The target is a DUF2922 domain-containing protein from Marinilactibacillus.

Target sequence: MSTTLELRFKTGEGKSKTLGISQPVMGLDSEVVEAAMQKVVDQNMFEKEGVNLFESIKGARYVTRTVDELFETE

Starting antibody Fv, numbered sequentially along each chain: VH: QVQLQESGGDLVKPGGSLRLSCAASGFTFSSYDMNWVRQAPGKGLEWLSSIDAESGATNYADSVKGRFTISRDNAKNSLYLQMNSLRAEDTAVYYCARDKDPDPWVQTLAYWGQGTLVTVSS VL: QSALTQPPSASGSPGQSVTISCTGTSSDDIRYFYVSWYQQHPGKAPKLMIYEDDQRPSGVPDRFSGSKSGNTASLTVSGLQAEDEADYFCSSNTFDNELVFGGGTKLTVL

In silico complex, binder last:
């Protein structure tokens, strides 16, 4: 079982940019996550050729993947 | 079944222009982000450009920004790459590629065409 | 230079395991981004083998596995078969770039 916290931003050109946090703190309130993401936006320190790479917040989610193995031989 | 077919590759002189097309079938074209990737002979893969399904937002690699323009026609299920001011280093096989899922959080090039060869030589 | 760093070649005998690395550069750090892996046989289009670091698309054998630790991703091919002889490319989003590829690794089956 593994969980990643995905943080989705919109760039100044309207594209998505998603950060993945491995082994995240679980059970965070959406308001806490949004506030942290807003700090990334407010820092405005990631820019390439006049385009802000983290211009606005688009979403966040936990993604958990599990293996439920039915058979294995050998 | 997802099919992508590039066309329009040709021999052109430096400074010339060329327009590539990619015909799509077997899926709802308007729902998926599309990409162009190239591969120079004997070399690796280079991502060139993408265009979003919903927003129409585009992005370009530094190597082609200002010279190449990606566009799509959803009514014709077609993706295009307009290439201007061509250089010898633009010689490559050009692939169109579809993203794995609609509205992707992470870009993943799940389906590829077979490519079209562009040769830029005097 | 924005390319991810891969060894230019790797080799193994049939039945063995081979691991191919993919390391972000200082300008193209990958620790916070998902990595994909592509297989390419000569004259063919690339084929997606691994996405989101460790996920296999339908139809890809489970002897292909992916992992990532920090700024380095790995593709492991176990139970090596002759048909696995191909070029392998990693790819990732980075802070500066929407998508970059590694330089590629030629896998030879001895």
């Amino acid at each position: 079982m593994s969980t990643t916290l995905e943080l989705r931003f919109k760039t100044g050109e309207g594209k998505s940019k998603t950060l993945g946090i491995s082994q995240p703190v679980m059970g965070l309130d959406s308001e806490v996550v949004e506030a942290a993401m807003q700090k990334v936006v407010d820092q405005n320190m990631f820019e390439k050729e006049g385009v802000n790479l983290f211009e606005s917040i688009k979403g966040a989610r936990y993604v958990t993947r599990t293996v439920d193995e039915l058979f294995e031989t050998e | 079944q997802v099919q992508l077919q590039e066309s329009g590759g040709d021999l052109v002189k430096p400074g010339g222009s060329l327009r590539l097309s990619c015909a799509a079938s077997g899926f709802t074209f308007s729902s998926y982000d599309m990409n162009w990737v190239r591969q120079a002979p004997g070399k690796g893969l280079e991502w060139l450009s993408s265009i979003d399904a919903e927003s129409g937002a585009t992005n370009y690699a530094d190597s082609v920004k200002g010279r190449f323009t990606i566009s799509r026609d959803n009514a014709k299920n077609s993706l295009y790459l307009q290439m201007n001011s061509l250089r010898a280093e633009d010689t490559a096989v050009y692939y169109c590629a579809r993203d794995k899922d609609p509205d992707p959080w992470v870009q993943t090039l799940a389906y590829w065409g077979q490519g079209t060869l562009v040769t830029v030589s005097s | 230079q924005s390319a991810l760093t891969q060894p230019p070649s790797a080799s193994g005998s049939p039945g063995q395991s081979v691991t191919i690395s993919c390391t972000g550069t200082s300008s193209d750090d990958i620790r916070y981004f998902y990595v994909s892996w592509y297989q390419q046989h000569p004259g063919k289009a690339p084929k997606l083998m691994i996405y989101e670091d460790d996920q296999r698309p339908s139809g890809v054998p489970d002897r292909f596995s992916g992992s990532k630790s920090g700024n380095t991703a790995s593709l492991t091919v176990s139970g090596l078969q002759a048909e696995d002889e191909a070029d392998y490319f990693c790819s990732s989003n980075t802070f500066d770039n929407e998508l970059v590829f590694g330089g590629g690794t030629k896998l030879t089956v001895l």

All structures and effects on binding described here are computed predictions, not measurements.

## Round 1: light position 33

Light Phe33Ile, in CDR-L1, is expected to reduce affinity sharply. The phenylalanine rests against target Lys17, Thr18 and Leu19, whereas isoleucine makes no lasting contact. A broad ring probably covers this strand in a way that a shorter, branched side chain cannot. The starting design remains the current lead.

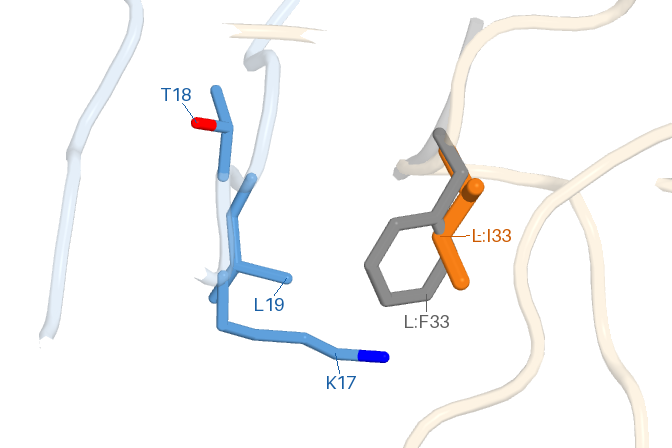
Light Phe33Ile beside target Lys17, Thr18 and Leu19, with the old side chain gray, the new one orange and target residues blue. Each close-up shows one of several predicted models, with close polar atoms joined by dashes; the text follows the consensus of the predictions, so the two can differ.

## Round 2: heavy position 103

Predicted affinity decreases steeply with heavy Asp103Asn, in CDR-H3. The aspartate forms a salt bridge with target Arg8, and with asparagine the complex cannot be placed reliably. Since the side chains are similar in size, the negative charge is the likely requirement. Asp103 stays.

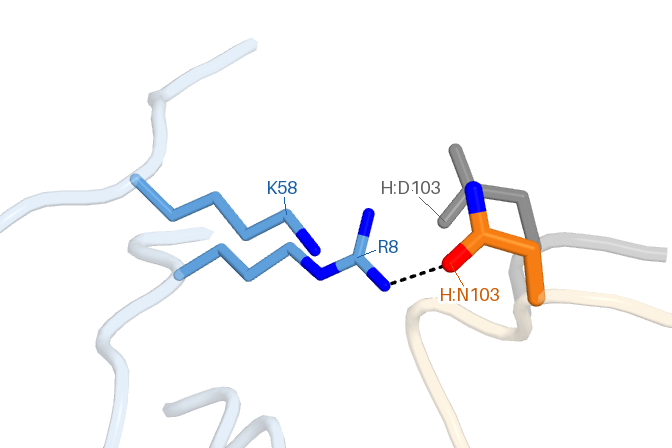
Heavy Asp103Asn with target Arg8 and Lys58.

## Round 3: heavy 50 and 52, light 93

Together, heavy Ser50Asp, heavy Asp52Asn and light Asn93Asp outperform the current lead in silico. In CDR-H2, the salt bridge to target Lys15 moves from position 52 to position 50, which previously offered a hydrogen bond, and Asn52 disengages. In CDR-L3, Asp93 pairs with target Lys17, which the asparagine only grazed. Acids plausibly suit these lysines, although no single swap can be credited. All three are carried forward.

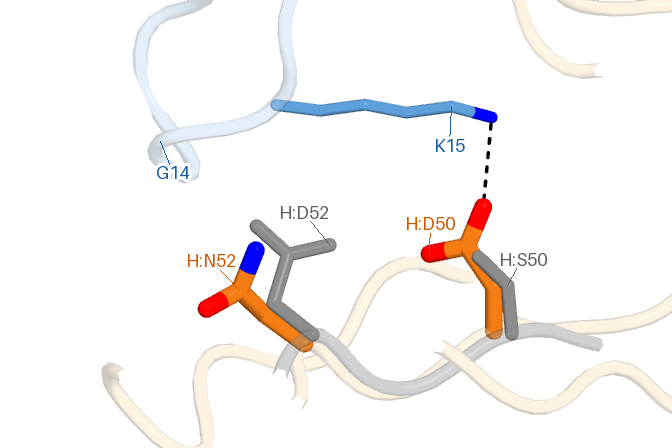
Heavy Ser50Asp and Asp52Asn with target Gly14 and Lys15.

## Round 4: light position 54

Light Asp54Lys leaves predicted affinity essentially unchanged. In this CDR-L2 position the aspartate has no persistent target contact, and lysine merely brushes target Ser2. The site seems too peripheral for a charge reversal to matter, and the swap is not kept.

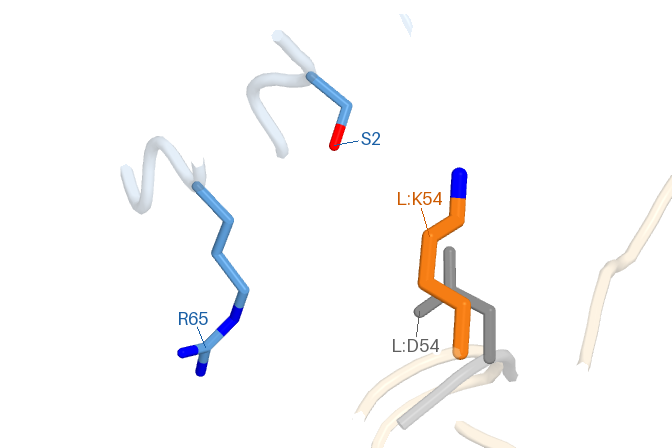
Light Asp54Lys with target Ser2 and Arg65.

## Round 5: heavy 104, light 32 and 93

The combination of heavy Pro104Gly, light Tyr32Phe and light Asp93Ala is computed to be strongly unfavorable. Glycine loses the proline's backbone hydrogen bond to target Arg8, perhaps by loosening CDR-H3, and alanine gives up the salt bridge to target Lys17. Phe32 retains the backbone hydrogen bond to target Gly20 but no longer leans on Ile21. This round cannot apportion the cost, and the current lead stands.

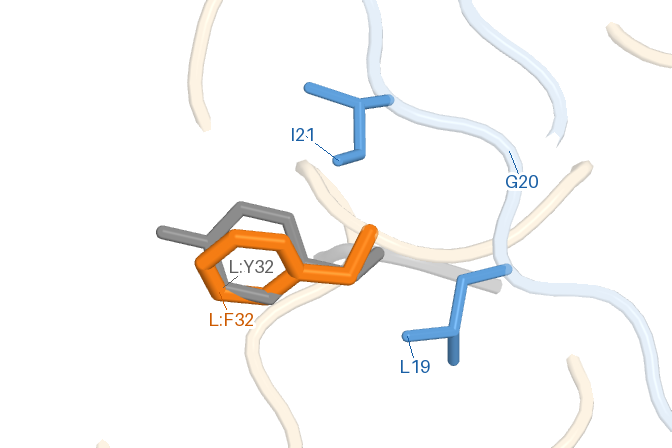
Light Tyr32Phe with target Leu19, Gly20 and Ile21.

## Round 6: light position 97

Light Asn97Pro, in CDR-L3, is expected to enhance affinity. Asparagine hydrogen-bonds to target Lys17 and Lys48, while proline settles against target Val51 and Leu53. Meanwhile, light Phe95 and Asp96 gain backbone hydrogen bonds to those lysines. The ring thus appears to add nonpolar contact, and may stiffen the loop, while its neighbors take over the polar work. This design becomes the current lead.

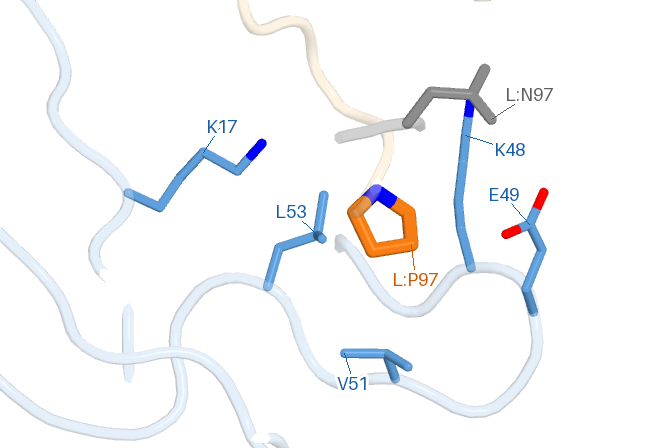
Light Asn97Pro with target Lys17, Lys48, Glu49, Val51 and Leu53, the old binder laid onto the new pose.

## Round 7: light position 93

With light Asp93Trp, the design underperforms in silico. Tryptophan lies along target Lys15, Ser16 and Lys17, but the salt bridge to Lys17 disappears and light Pro97 loses contact with target Leu53. Extra bulk seems a poor exchange for a small acid beside these lysines, so Asp93 is retained.

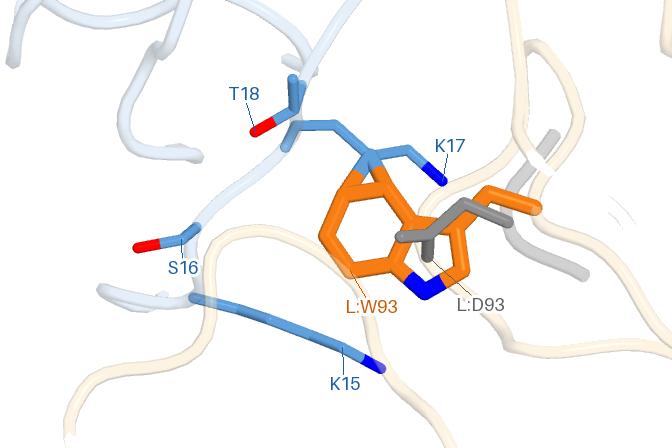
Light Asp93Trp with target Lys15, Ser16, Lys17 and Thr18.

## Round 8: heavy position 105

Heavy Trp105Gln causes a large decrease in predicted affinity. From CDR-H3, the tryptophan spreads over target Glu6, Arg8, Gly59, Ala60 and Arg61, with a backbone hydrogen bond to Thr18. Glutamine hydrogen-bonds to Arg8 and Thr18 but leaves that surface uncovered, and the salt bridge from heavy Asp103 also goes. The flat indole probably both fills the site and steadies the loop. The swap is discarded.

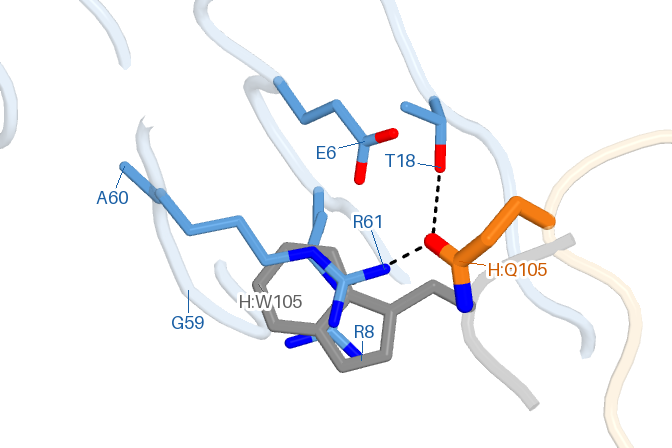
Heavy Trp105Gln with target Glu6, Arg8, Thr18, Gly59, Ala60 and Arg61.

## Round 9: light position 95

Predicted affinity increases with light Phe95Met. Phenylalanine contacts target Leu19, Phe46 and Phe54; methionine keeps both aromatic partners and reaches Leu53 instead of Leu19. Its flexible chain may fit this hydrophobic patch more closely. The gain comes even though Met95 lacks the earlier backbone hydrogen bond to target Lys48, and light Asp93 trades its salt bridge with target Lys17 for a backbone hydrogen bond. Met95 joins the current lead.

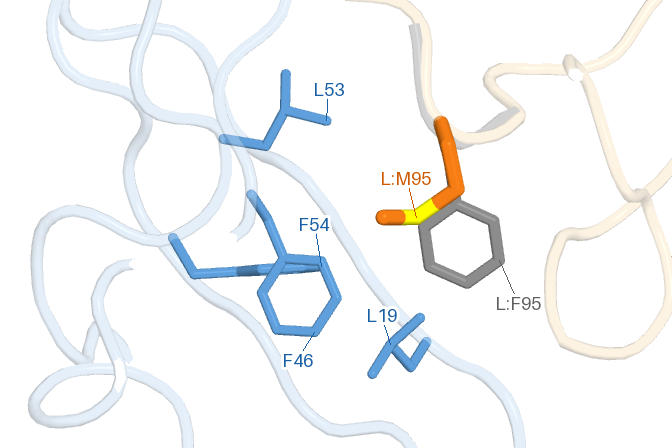
Light Phe95Met with target Leu19, Phe46, Leu53 and Phe54.

## Round 10: heavy 50, 53 and 107

Heavy Asp50Ser, Ala53Gly and Gln107Asp together perform on a par with the current lead in silico. Ser50 gives up the salt bridge to target Lys15, while Asp107 in CDR-H3 forms one in place of the glutamine's hydrogen bond. Position 53 stays clear of the target. One acid may simply compensate for the other, and none of the swaps is adopted.

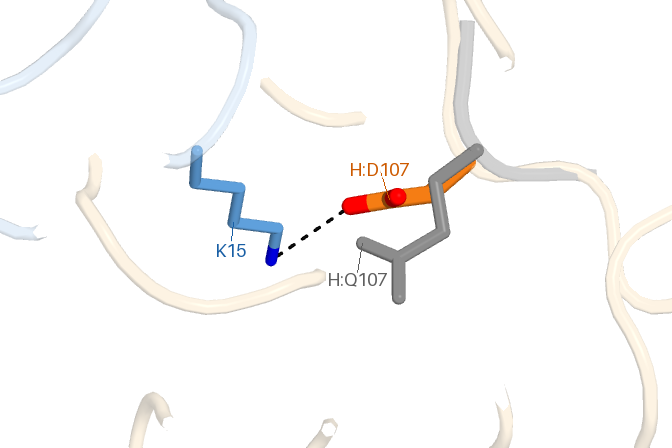
Heavy Gln107Asp with target Lys15.

## Round 11: heavy position 52

Heavy Asn52Leu is computed to be neutral. Asparagine has no regular target partner, and leucine only skims target Gly14 and Lys15, apparently burying too little surface to help. Asn52 remains.

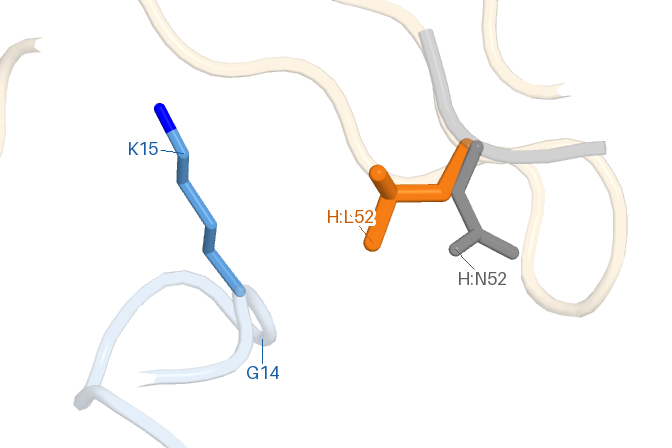
Heavy Asn52Leu with target Gly14 and Lys15.

## Round 12: heavy position 108

No appreciable change in affinity is expected from heavy Thr108Ile. Although the position belongs to CDR-H3, neither side chain engages the target, which likely explains the indifference. The current lead is unchanged.

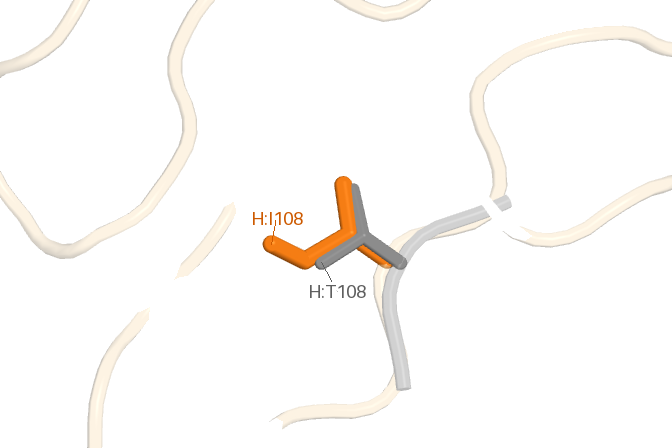
Heavy Thr108Ile, with no target residue near enough to draw.

## Round 13: light position 94

Light Thr94Glu is computed to be unfavorable. Both residues hydrogen-bond to target Lys17 through the backbone, and light Asp93 even regains its salt bridge to that lysine. The contacts do not account for the loss. Thr94 is kept.

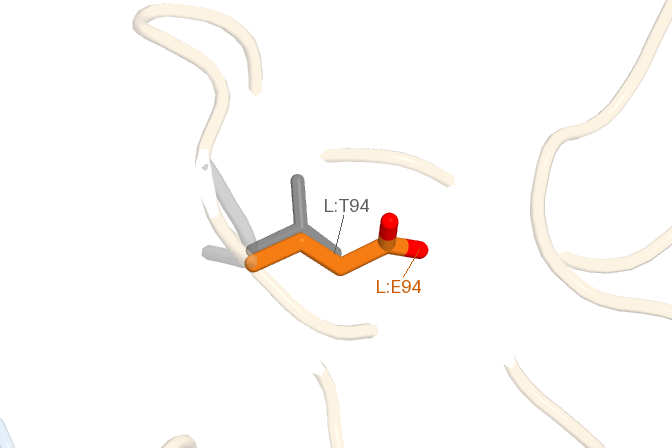
Light Thr94Glu, with no target residue near enough to draw.

## Round 14: light position 32

On its own, light Tyr32Phe leaves predicted affinity about level. The backbone-to-backbone hydrogen bond with target Gly20 persists, so the hydroxyl appears dispensable. This points toward the other swaps as the source of the loss in round 5, though the background has since changed. The current lead keeps Tyr32.

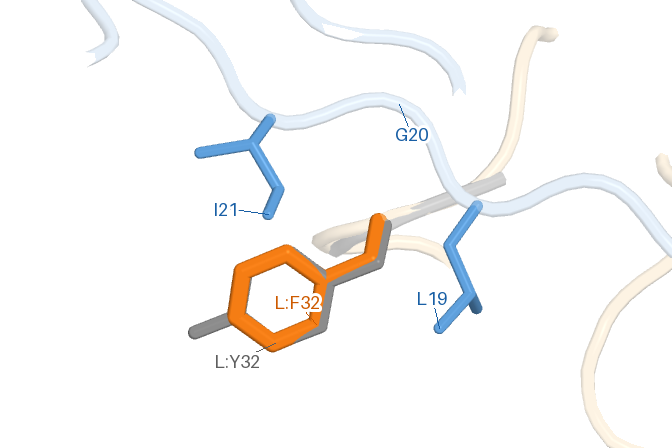
Light Tyr32Phe with target Leu19, Gly20 and Ile21.

## Round 15: heavy 108, light 93 and 97

A design carrying heavy Thr108Ile, light Asp93Tyr and light Pro97Asp underperforms by a wide margin in silico. Ile108 again makes no contact and was neutral alone, which implicates the light swaps without separating them. Tyr93 lies against target Lys15 and Lys17 but loses the backbone hydrogen bond to Lys17. Where proline touched target Lys48, Glu49, Val51 and Leu53 and hydrogen-bonded to Lys15 through its backbone, Asp97 retains only Val51. An acid is plausibly ill suited to nonpolar residues bordered by a glutamate. The set is dropped.

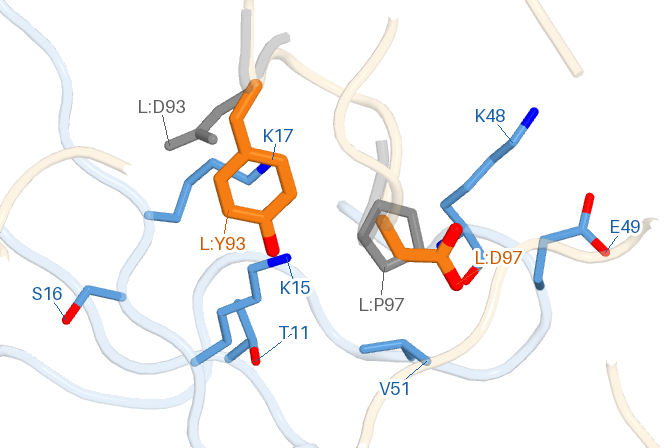
Light Pro97Asp and Asp93Tyr with target Thr11, Lys15, Ser16, Lys17, Lys48, Glu49 and Val51.

## Round 16: heavy 52, 53 and 107

Combining heavy Asn52Leu, Ala53Gly and Gln107Asp is computed to make little difference. Leu52 again skims target Gly14 and Lys15, and position 53 makes no contact. Asp107 forms a salt bridge with Lys15, this time with heavy Asp50 still present, while light Pro97 loses its backbone hydrogen bond to that lysine. A further acid seems to add little here, and the swaps are not retained.

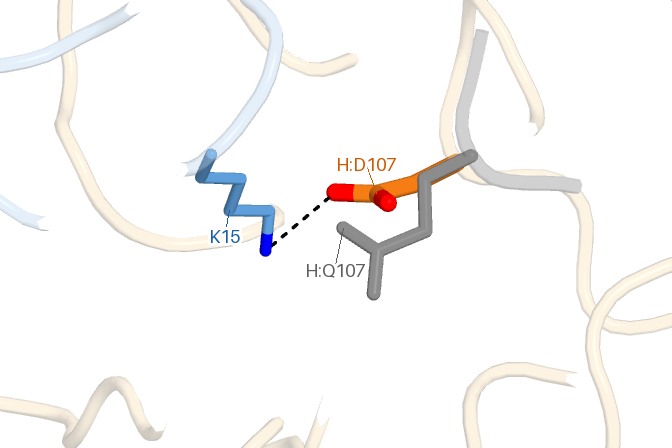
Heavy Gln107Asp with target Lys15.

## The resulting design

The best design is the one from round 9, carrying heavy Ser50Asp and Asp52Asn with light Asn93Asp, Phe95Met and Asn97Pro. It far outperforms the starting antibody in silico, and its interface is predicted with confidence.

Final sequence: VH: QVQLQESGGDLVKPGGSLRLSCAASGFTFSSYDMNWVRQAPGKGLEWLSDINAESGATNYADSVKGRFTISRDNAKNSLYLQMNSLRAEDTAVYYCARDKDPDPWVQTLAYWGQGTLVTVSS VL: QSALTQPPSASGSPGQSVTISCTGTSSDDIRYFYVSWYQQHPGKAPKLMIYEDDQRPSGVPDRFSGSKSGNTASLTVSGLQAEDEADYFCSSDTMDPELVFGGGTKLTVL

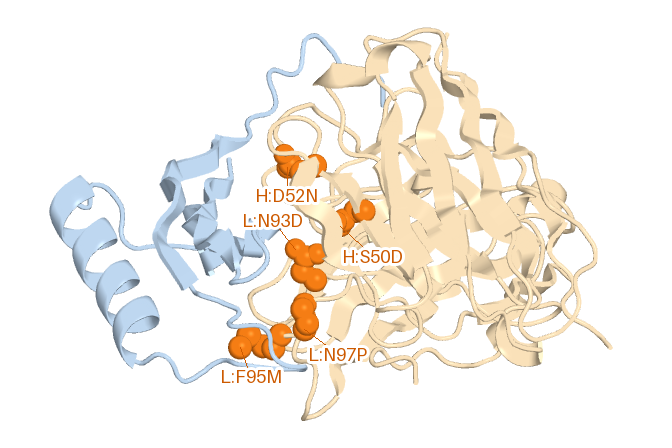
The final complex, with the target pale blue, the binder pale orange and side chains that differ from the start as orange spheres.

## What the target asks of a binder

Against the target's strands, the predictions favor broad aromatic side chains: heavy Trp105 over the surface around target Arg8 and Gly59 to Arg61, and light Phe33 along target Lys17 to Leu19. They also favor an acid at heavy 103 facing target Arg8, an acid near target Lys15, supplied here by heavy Asp50, and a small residue such as aspartate at light 93 beside target Lys17. The target's loop patch of Phe46, Val51, Leu53 and Phe54 is best served, among the residues tried, by flexible, nonpolar light Met95 and compact light Pro97.

The predictions argue against replacing the anchoring aromatics with smaller side chains, neutralizing heavy Asp103, or placing a bulky ring at light 93 or glutamate at light 94. Glycine at heavy 104 and aspartate at light 97 are suspect, though each was tried only in combination. Heavy 52, 53 and 108, light 54 and the hydroxyl of light Tyr32 appear tolerant of the swaps tried, but offer no computed gain.